# Designing a minibinder against a PadR family transcription regulator

The target is Transcription regulator PadR N-terminal domain-containing protein.

Target sequence: MVFQLGSALLDACVLATLNRGDAYGYVLTQTVKSVVEVSESTLYPVLRRLQKDGALTVYDEPFNGRNRRYYRLTDIGRERLARYVSEWETFQEGVDKLLLGGIGDDQE

Starting binder: NPFSRMSREEAIQLYDRLWKLADAAADRYIEVRNTDPEEVEELAEIIEIALAMLEFLDPYLDSQ

The predicted pose of the binder on its target:
């Protein structure tokens, strides 16, 4: 990947995944890893920090004698995601103007 | 298979303790991430190992 993903964008990917519904930990990590190249040791502290920040909650569902860990987006997390999306759109628009602007636009 | 000698109850207890280990290691990782790169590397290894063992135990416990 040519552009290095910052921690804010990784946060946004996690929150965006949970915005689609609660997720079992394996499903959450695999979904994020399908979009960004990230190790388990990088991603897990992000989940833990977002939990401590109140942007997501964790709950257990009993299954075969153990507790499976599920993640859920909170209202704080939804507000944070909305800000990330707005900032991303502004950033993307500016970058598109620099990287893609003028390429082929005036060549008709 | 290093887990084939554990009882089901022992495997469930290990599962719970591995989550506690991963959480504690991640909390420490967050605390020291900008100040102690050697400890960060050690904590990352602990997190990787704990999560790998959890991924192995999940299907093992589901099949029992």
């Amino acid at each position: 990947m040519v552009f290095q993903l910052g921690s804010a964008l990784l946060d946004a990917c996690v929150l965006a995944t949970l915005n689609r519904g609660d997720a079992y930990g394996y499903v959450l990590t695999q979904t994020v890893k399908s979009v960004v190249e990230v190790s388990e040791s990088t991603l897990y502290p992000v989940l833990r920090r977002l939990q401590k920040d109140g942007a997501l909650t964790v709950y257990d569902e009993p299954f075969n004698g153990r507790n499976r860990r599920y993640y859920r987006l909170t209202d704080i997390g939804r507000e944070r995601l909305a800000r990330y999306v707005s900032e991303w759109e502004t950033f993307q628009e500016g970058v598109d103007k620099l990287l893609l602007g003028g390429i082929g636009d005036d060549q008709e | 298979n290093p887990f084939s000698r554990m009882s089901r109850e022992e495997a469930i207890q290990l599962y719970d303790r591995l989550w506690k280990l991963a959480d504690a290691a991640a909390d420490r990782y967050i605390e020291v991430r900008n100040t102690d790169p050697e400890e960060v590397e050690e904590l990352a290894e602990i997190i990787e190992i704990a999560l790998a063992m959890l991924e192995f135990l999940d299907p093992y416990l589901d099949s029992q």

All structures and binding outcomes here are computed by a model, not measured.

## D23I/L51R/L61V/D62E

Does D23I/L51R/L61V/D62E bind more tightly or more loosely than the template, the best design so far?

Far more loosely, the model predicts, and it cannot place this mutant reliably. In the template, binder Asp23 hydrogen-bonds to target Tyr44 and forms salt bridges with Arg48 and Arg69, which isoleucine cannot do. L51R also puts a charge where leucine lies against target Glu40 and Tyr44. Either could hurt, but neither is separated from the changes at binder Leu61 and Asp62, beside target Arg66.

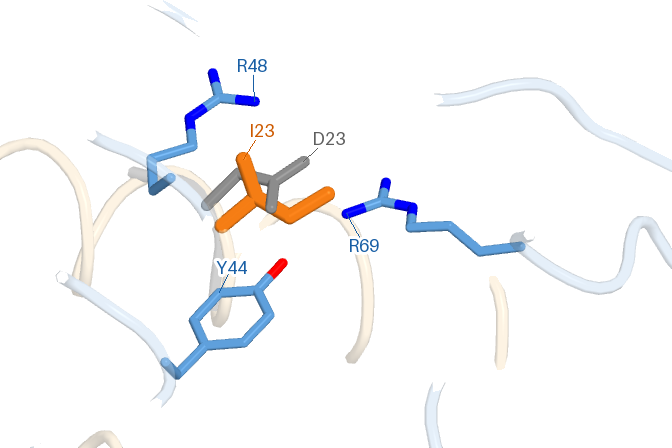
D23I laid onto the template's pose near target Tyr44, Arg48 and Arg69, with the old side chain gray, the new one orange and target residues blue. Dashes in these pictures mark polar contacts in a single prediction; the discussion ignores those that don't recur across predictions.

## D58S

Is D58S a gain, a loss or neutral for binding?

A predicted loss. Binder Asp58, in the second helix, hydrogen-bonds to target Tyr24 and pairs with Arg66, whereas the short, uncharged serine only grazes Arg66. Binder Tyr15 picks up a hydrogen bond to that arginine, but in this setting it apparently does not compensate.

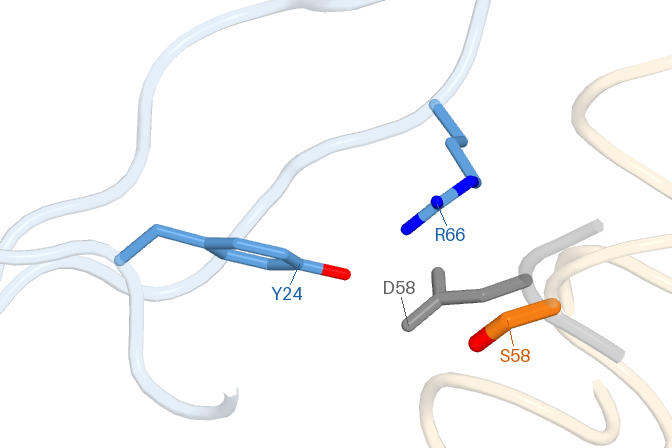
D58S with target Tyr24 and Arg66.

## I47H

What is I47H likely to do to binding?

Diminish it sharply, according to the model, which finds no dependable binding mode. Binder Ile47, in the second helix, rests against target Ser41, Tyr44 and Pro45. A flat, polar imidazole is probably a poor substitute for a branched hydrocarbon on this patch.

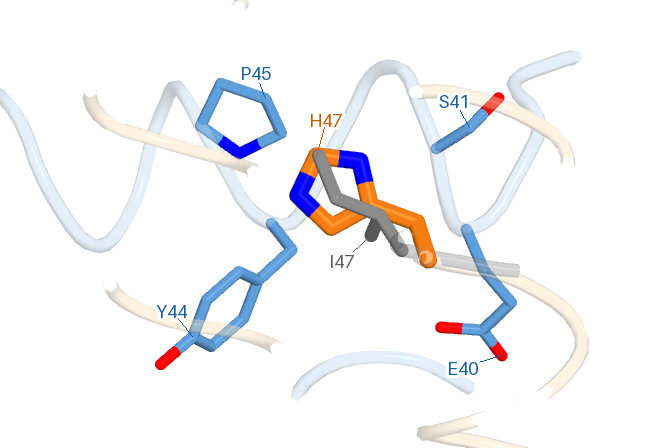
I47H with target Glu40, Ser41, Tyr44 and Pro45.

## L51F

Does L51F show enhanced affinity over the template?

Yes, predicted affinity is enhanced. Like leucine, binder Phe51 sits against target Glu40 and Tyr44, and its larger ring may fill that space better. Elsewhere, binder Ile12 reaches target Arg66, while binder Ile47 loses touch with Tyr44. This mutant becomes the template.

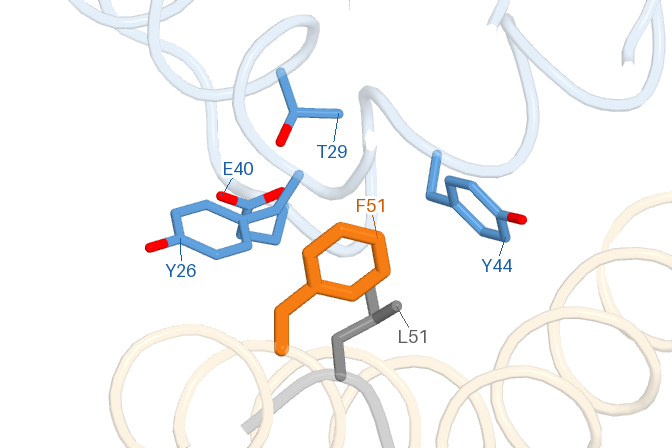
L51F with target Tyr26, Thr29, Glu40 and Tyr44.

## A11K

Does A11K tend to improve or spoil binding?

It seems to do neither in the prediction. Position 11, in the binder's first helix, makes no lasting contact as alanine or lysine, so the added charge has no evident partner. Binder Tyr15 slips off target Arg66 at no apparent cost. The template is kept.

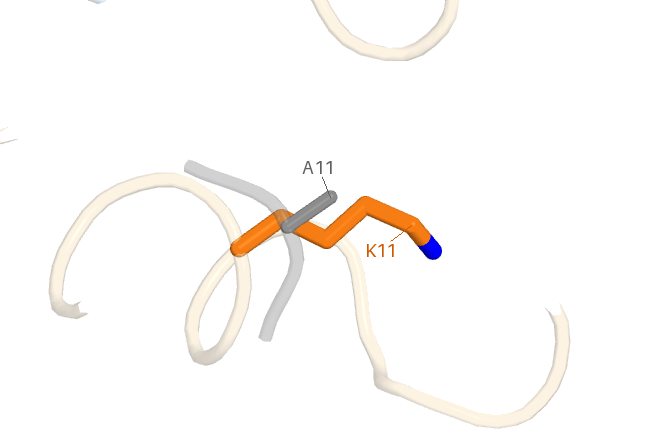
A11K, with no target residue close enough to draw.

## L14M/I30L/F51L/D62E

Is binding up, down or flat after L14M/I30L/F51L/D62E?

Down, as modelled. Binder position 14 stays off the interface, Leu30 still covers target Pro45, Arg48 and Arg49, and Glu62 keeps the salt bridges to target Arg66 and Arg68. Since the partners hardly change, they say little about the cause. F51L is the natural suspect because it undoes a favorable change, though the others may contribute.

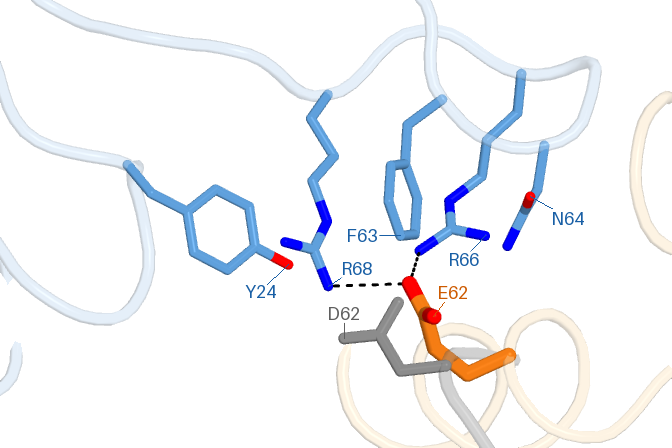
D62E with target Tyr24, Phe63, Asn64, Arg66 and Arg68.

## D58K

Does D58K bind more tightly or more loosely than the template?

More loosely, in the prediction. In this template, binder Asp58 leans on target Tyr26 and forms a salt bridge with Arg66. Lysine only brushes these residues and Tyr24. Replacing an attraction with a positive charge near an arginine plausibly explains the decline.

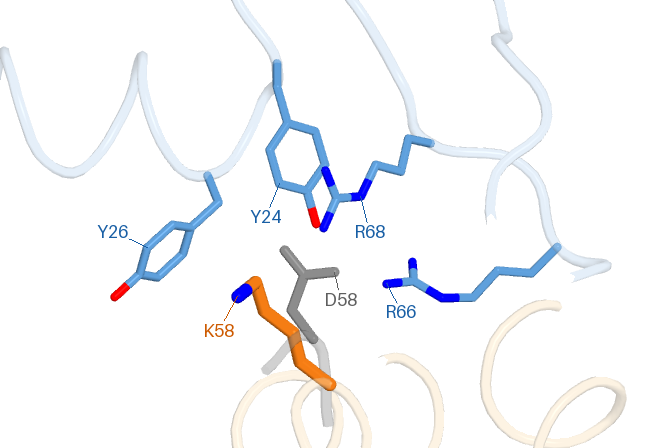
D58K with target Tyr24, Tyr26, Arg66 and Arg68.

## Y15W

Would you label Y15W a gain, a loss or neutral?

Neutral, by the model's estimate. Binder Tyr15, in the first helix, lies against target Arg66. Tryptophan keeps that contact, reaches target Tyr24 and hydrogen-bonds to the backbone of Asn67. Added contacts need not mean better predicted binding, and the template keeps its tyrosine.

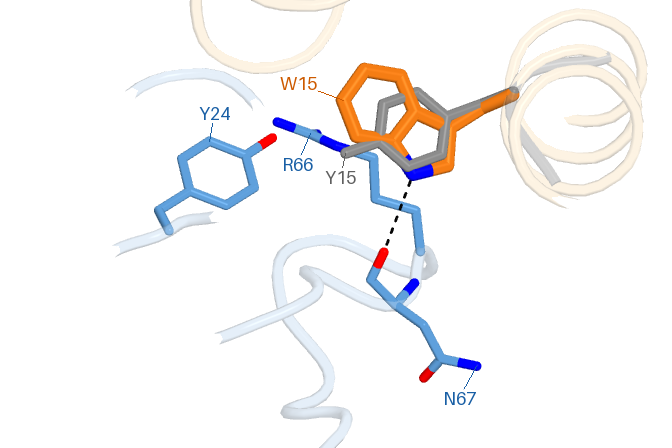
Y15W with target Tyr24, Arg66 and Asn67.

## R8H/D23L/D58Y/L61G

What effect is R8H/D23L/D58Y/L61G likely to have?

A steep fall in predicted binding, with no trustworthy placement on the target. Each replaced residue has a role in the template: binder Arg8 bonds to the backbone of target Asn64, Asp23 pairs with target Arg48 and Arg69, and Asp58 and Leu61 engage target Arg66. Glycine may also weaken the helix. The damage cannot be assigned to a single change.

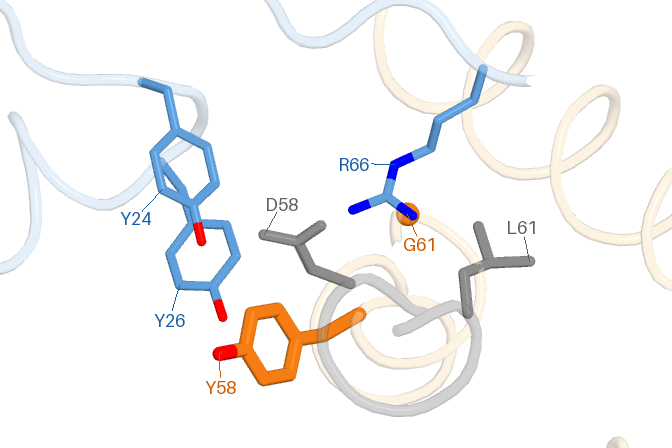
D58Y and L61G laid onto the template's pose near target Tyr24, Tyr26 and Arg66.

## L61I

Is affinity enhanced by L61I?

No, predicted affinity is comparable. Near the end of the binder's second helix, leucine and isoleucine both lie against target Arg66, which seems to accept either hydrocarbon shape. Binder Glu48 adds a hydrogen bond to target Ser39 without evident benefit. Leu61 stays.

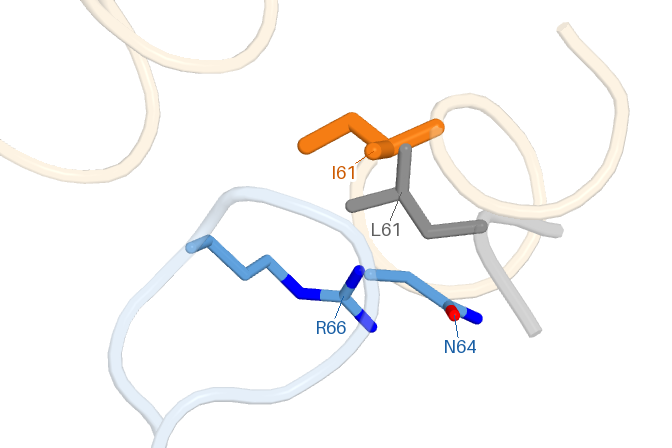
L61I with target Asn64 and Arg66.

## E48Y

Does E48Y improve binding or spoil it?

The model expects it to spoil binding. Binder Glu48, in the second helix, hydrogen-bonds to the backbone of target Glu40 and Ser41 and to the Ser41 side chain. A carboxylate is well suited to accepting bonds from backbone NH groups. Tyrosine makes only glancing contact with Ser41, so the loss of this anchor is the likely cause.

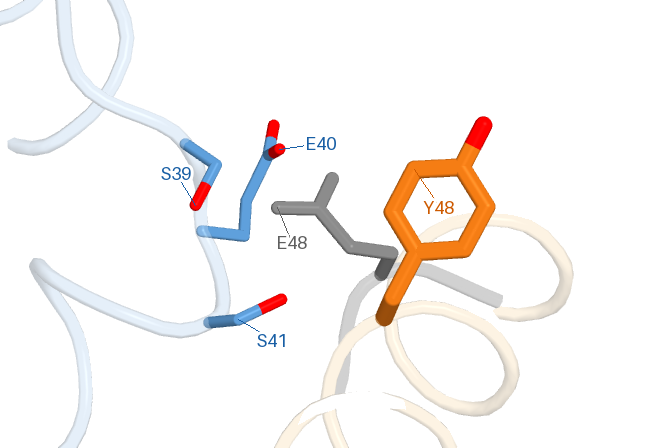
E48Y with target Ser39, Glu40 and Ser41.

## Y15W/A22L/D58L/L61R

Up, down or flat: where does binding go after Y15W/A22L/D58L/L61R?

Far down, in the prediction. Binder Leu58 still touches target Tyr26 but cannot pair with Arg66, and binder Asp62 loses its salt bridge there too. Binder Arg61 meanwhile brings a like charge close to Arg66, so electrostatics may be to blame. Binder Leu22 meets target Tyr44, as alanine does, and Y15W is neutral alone, but no single culprit is established.

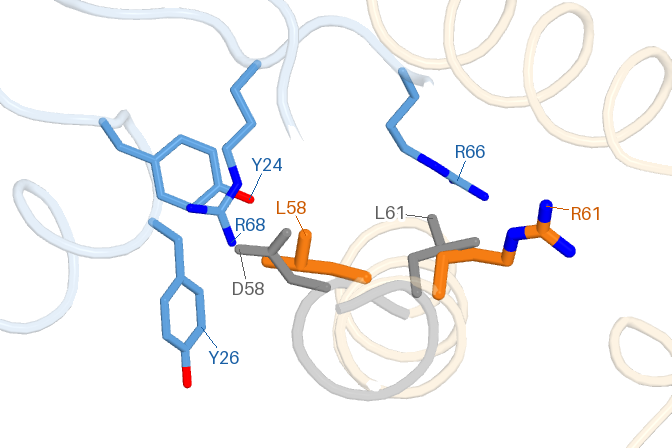
D58L and L61R with target Tyr24, Tyr26, Arg66 and Arg68.

## I12H

Does I12H hold the target more tightly or more loosely than the template?

Much more loosely, the model predicts. Binder Ile12, in the first helix, nestles against target Gly65 and Arg66, while histidine keeps only Arg66. An aliphatic side chain may suit this spot better than a polar ring, but so small a shift in contacts does not explain so large a drop.

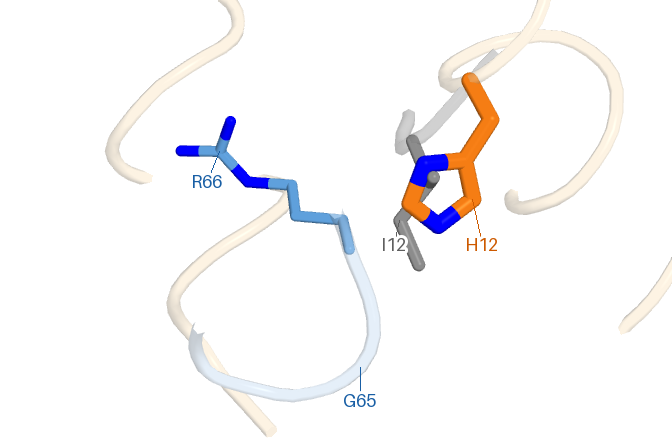
I12H with target Gly65 and Arg66.

## W19S

Does W19S count as a gain, a loss or neutral?

A computed loss. The broad indole of binder Trp19, in the first helix, lies against target Tyr44 and Arg69, while serine keeps no stable hold on the target. Binder Ile12 and Glu55 also lose their packing against target Arg66 and Tyr26, respectively. Removing the ring probably leaves a gap in the interface.

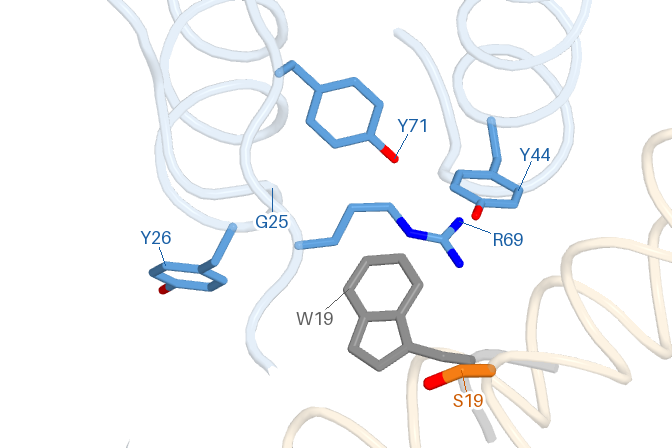
W19S with target Gly25, Tyr26, Tyr44, Arg69 and Tyr71.

## I30A/A44W/F51Y/L54Y

What is I30A/A44W/F51Y/L54Y likely to do to binding?

Weaken it greatly, by the model's reckoning, and leave the binder's position uncertain. I30A trims a side chain that covers target Pro45, Arg48 and Arg49. The other changes add a hydroxyl to binder Phe51 and large rings at binder Ala44 and Leu54, which only skim target Ser41 and Tyr26. Lost packing and crowding are both plausible and cannot be told apart here.

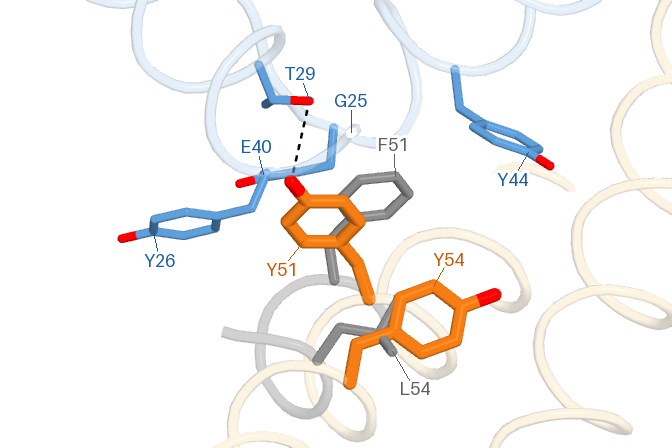
F51Y and L54Y with target Gly25, Tyr26, Thr29, Glu40 and Tyr44.

## F56E

Does F56E raise affinity above the template's?

No, modelled affinity is about the same. Neither phenylalanine nor glutamate at position 56, in the binder's second helix, has a persistent partner on the target. That probably explains why such a drastic chemical change matters so little. It is not carried forward.

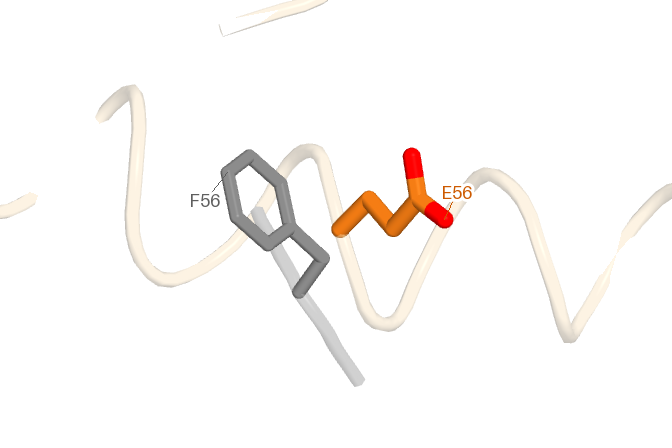
F56E, with no target residue close enough to draw.

## E48R

Is E48R more likely to improve binding or to spoil it?

To spoil it badly, the prediction says. One might expect arginine to pair with target Glu40, but binder Glu48 bonds to that residue's backbone and to Ser41. Arginine, a hydrogen-bond donor, only grazes Ser41. Together with E48Y, this suggests that the site wants a well-placed acceptor.

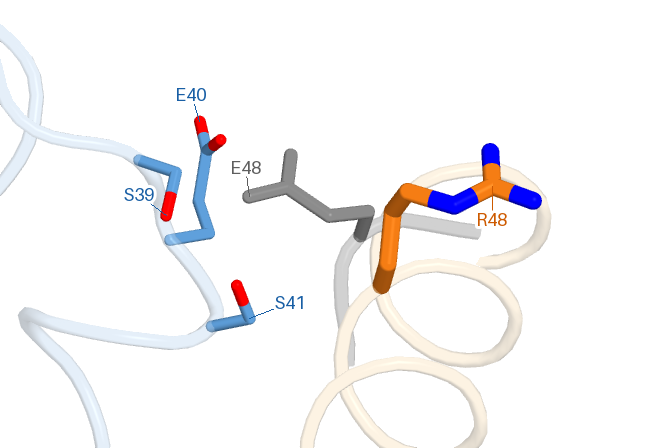
E48R with target Ser39, Glu40 and Ser41.

## V40T/E41R/E55K/D58S

Does binding go up, go down or stay flat with V40T/E41R/E55K/D58S?

Up, in the model, and this mutant becomes the template. Binder positions 40 and 41 stay clear of the target. E55K gives up a hydrogen bond to target Gln30 and most of its contact with Tyr26, but removes a negative charge near target Glu40. Binder Ser58 rests on Tyr26 without the salt bridge to Arg66, and binder Tyr15 leaves Arg66 to bond with the backbone of target Arg69.

Relief of repulsion is a plausible reason, though no mutant isolates it. D58S alone is unfavorable in the starting design, so either its companions outweigh it or its effect depends on context.

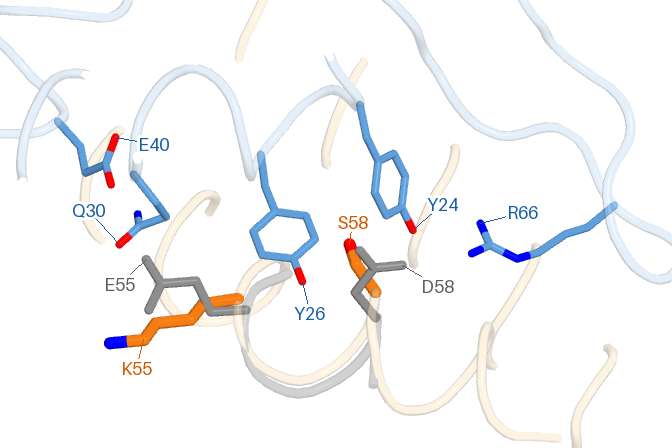
D58S and E55K with target Tyr24, Tyr26, Gln30, Glu40 and Arg66.

## M53Q

Does M53Q bind more tightly or more loosely than the template?

Neither: it is predicted to bind about as well. Position 53, in the binder's second helix, has no regular contact with the target as methionine or glutamine. Binder Phe51 and the backbone of Lys55 pick up contacts with target Tyr26, to no clear advantage. Met53 stays.

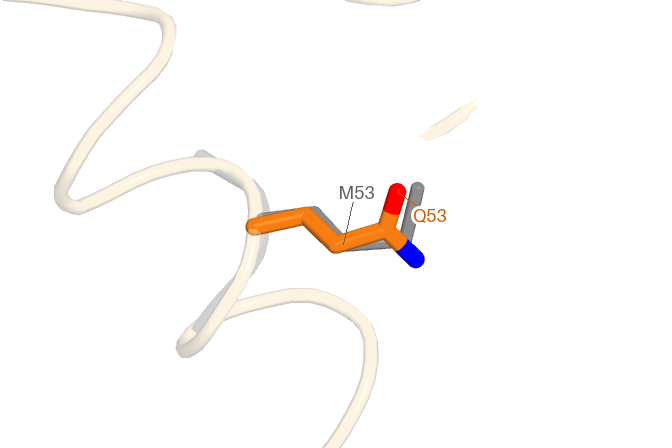
M53Q, with no target residue close enough to draw.

## The resulting design

The best design carries L51F and V40T/E41R/E55K/D58S. It is predicted to bind far better than the starting binder, and its interface is modelled with confidence.

Final binder: NPFSRMSREEAIQLYDRLWKLADAAADRYIEVRNTDPEETRELAEIIEIAFAMLKFLSPYLDSQ

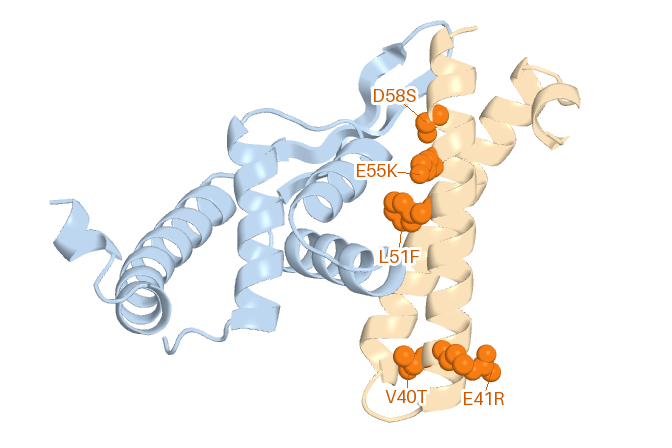
The whole final complex, with the target pale blue, the binder pale orange and the side chains that differ from the start as orange spheres.

## What this target wants from a binder

The predictions favor nonpolar cover around target Tyr44 and Pro45: a large aromatic at binder position 19, a branched hydrocarbon at 47, and phenylalanine over leucine at 51. Binder Ala22, Ala26, Tyr29 and Ile30 complete this surface. Near target Arg66, they favor isoleucine at binder position 12, leucine or isoleucine at 61, and tyrosine or tryptophan at 15.

They also favor well-placed carboxylates, most clearly binder Glu48 against target Glu40 and Ser41. Binder Asp23 and Asp27 face target Arg48, with Asp23 also reaching Arg69 and Tyr44, and binder Asp62 pairs with target Arg66 and Arg68. None of these aspartates is changed alone, so their value is inferred. Aspartate wins the single comparisons at binder position 58, yet serine is tolerated in the combination that includes Lys55.

The changes to avoid, by these predictions, are histidine at binder position 12 or 47, shrinking Trp19, replacing Glu48 with tyrosine or arginine, and probably adding positive charge at 58 or 61, beside target Arg66. Binder positions 11, 53 and 56 accept the changes tried, but offer no predicted gain.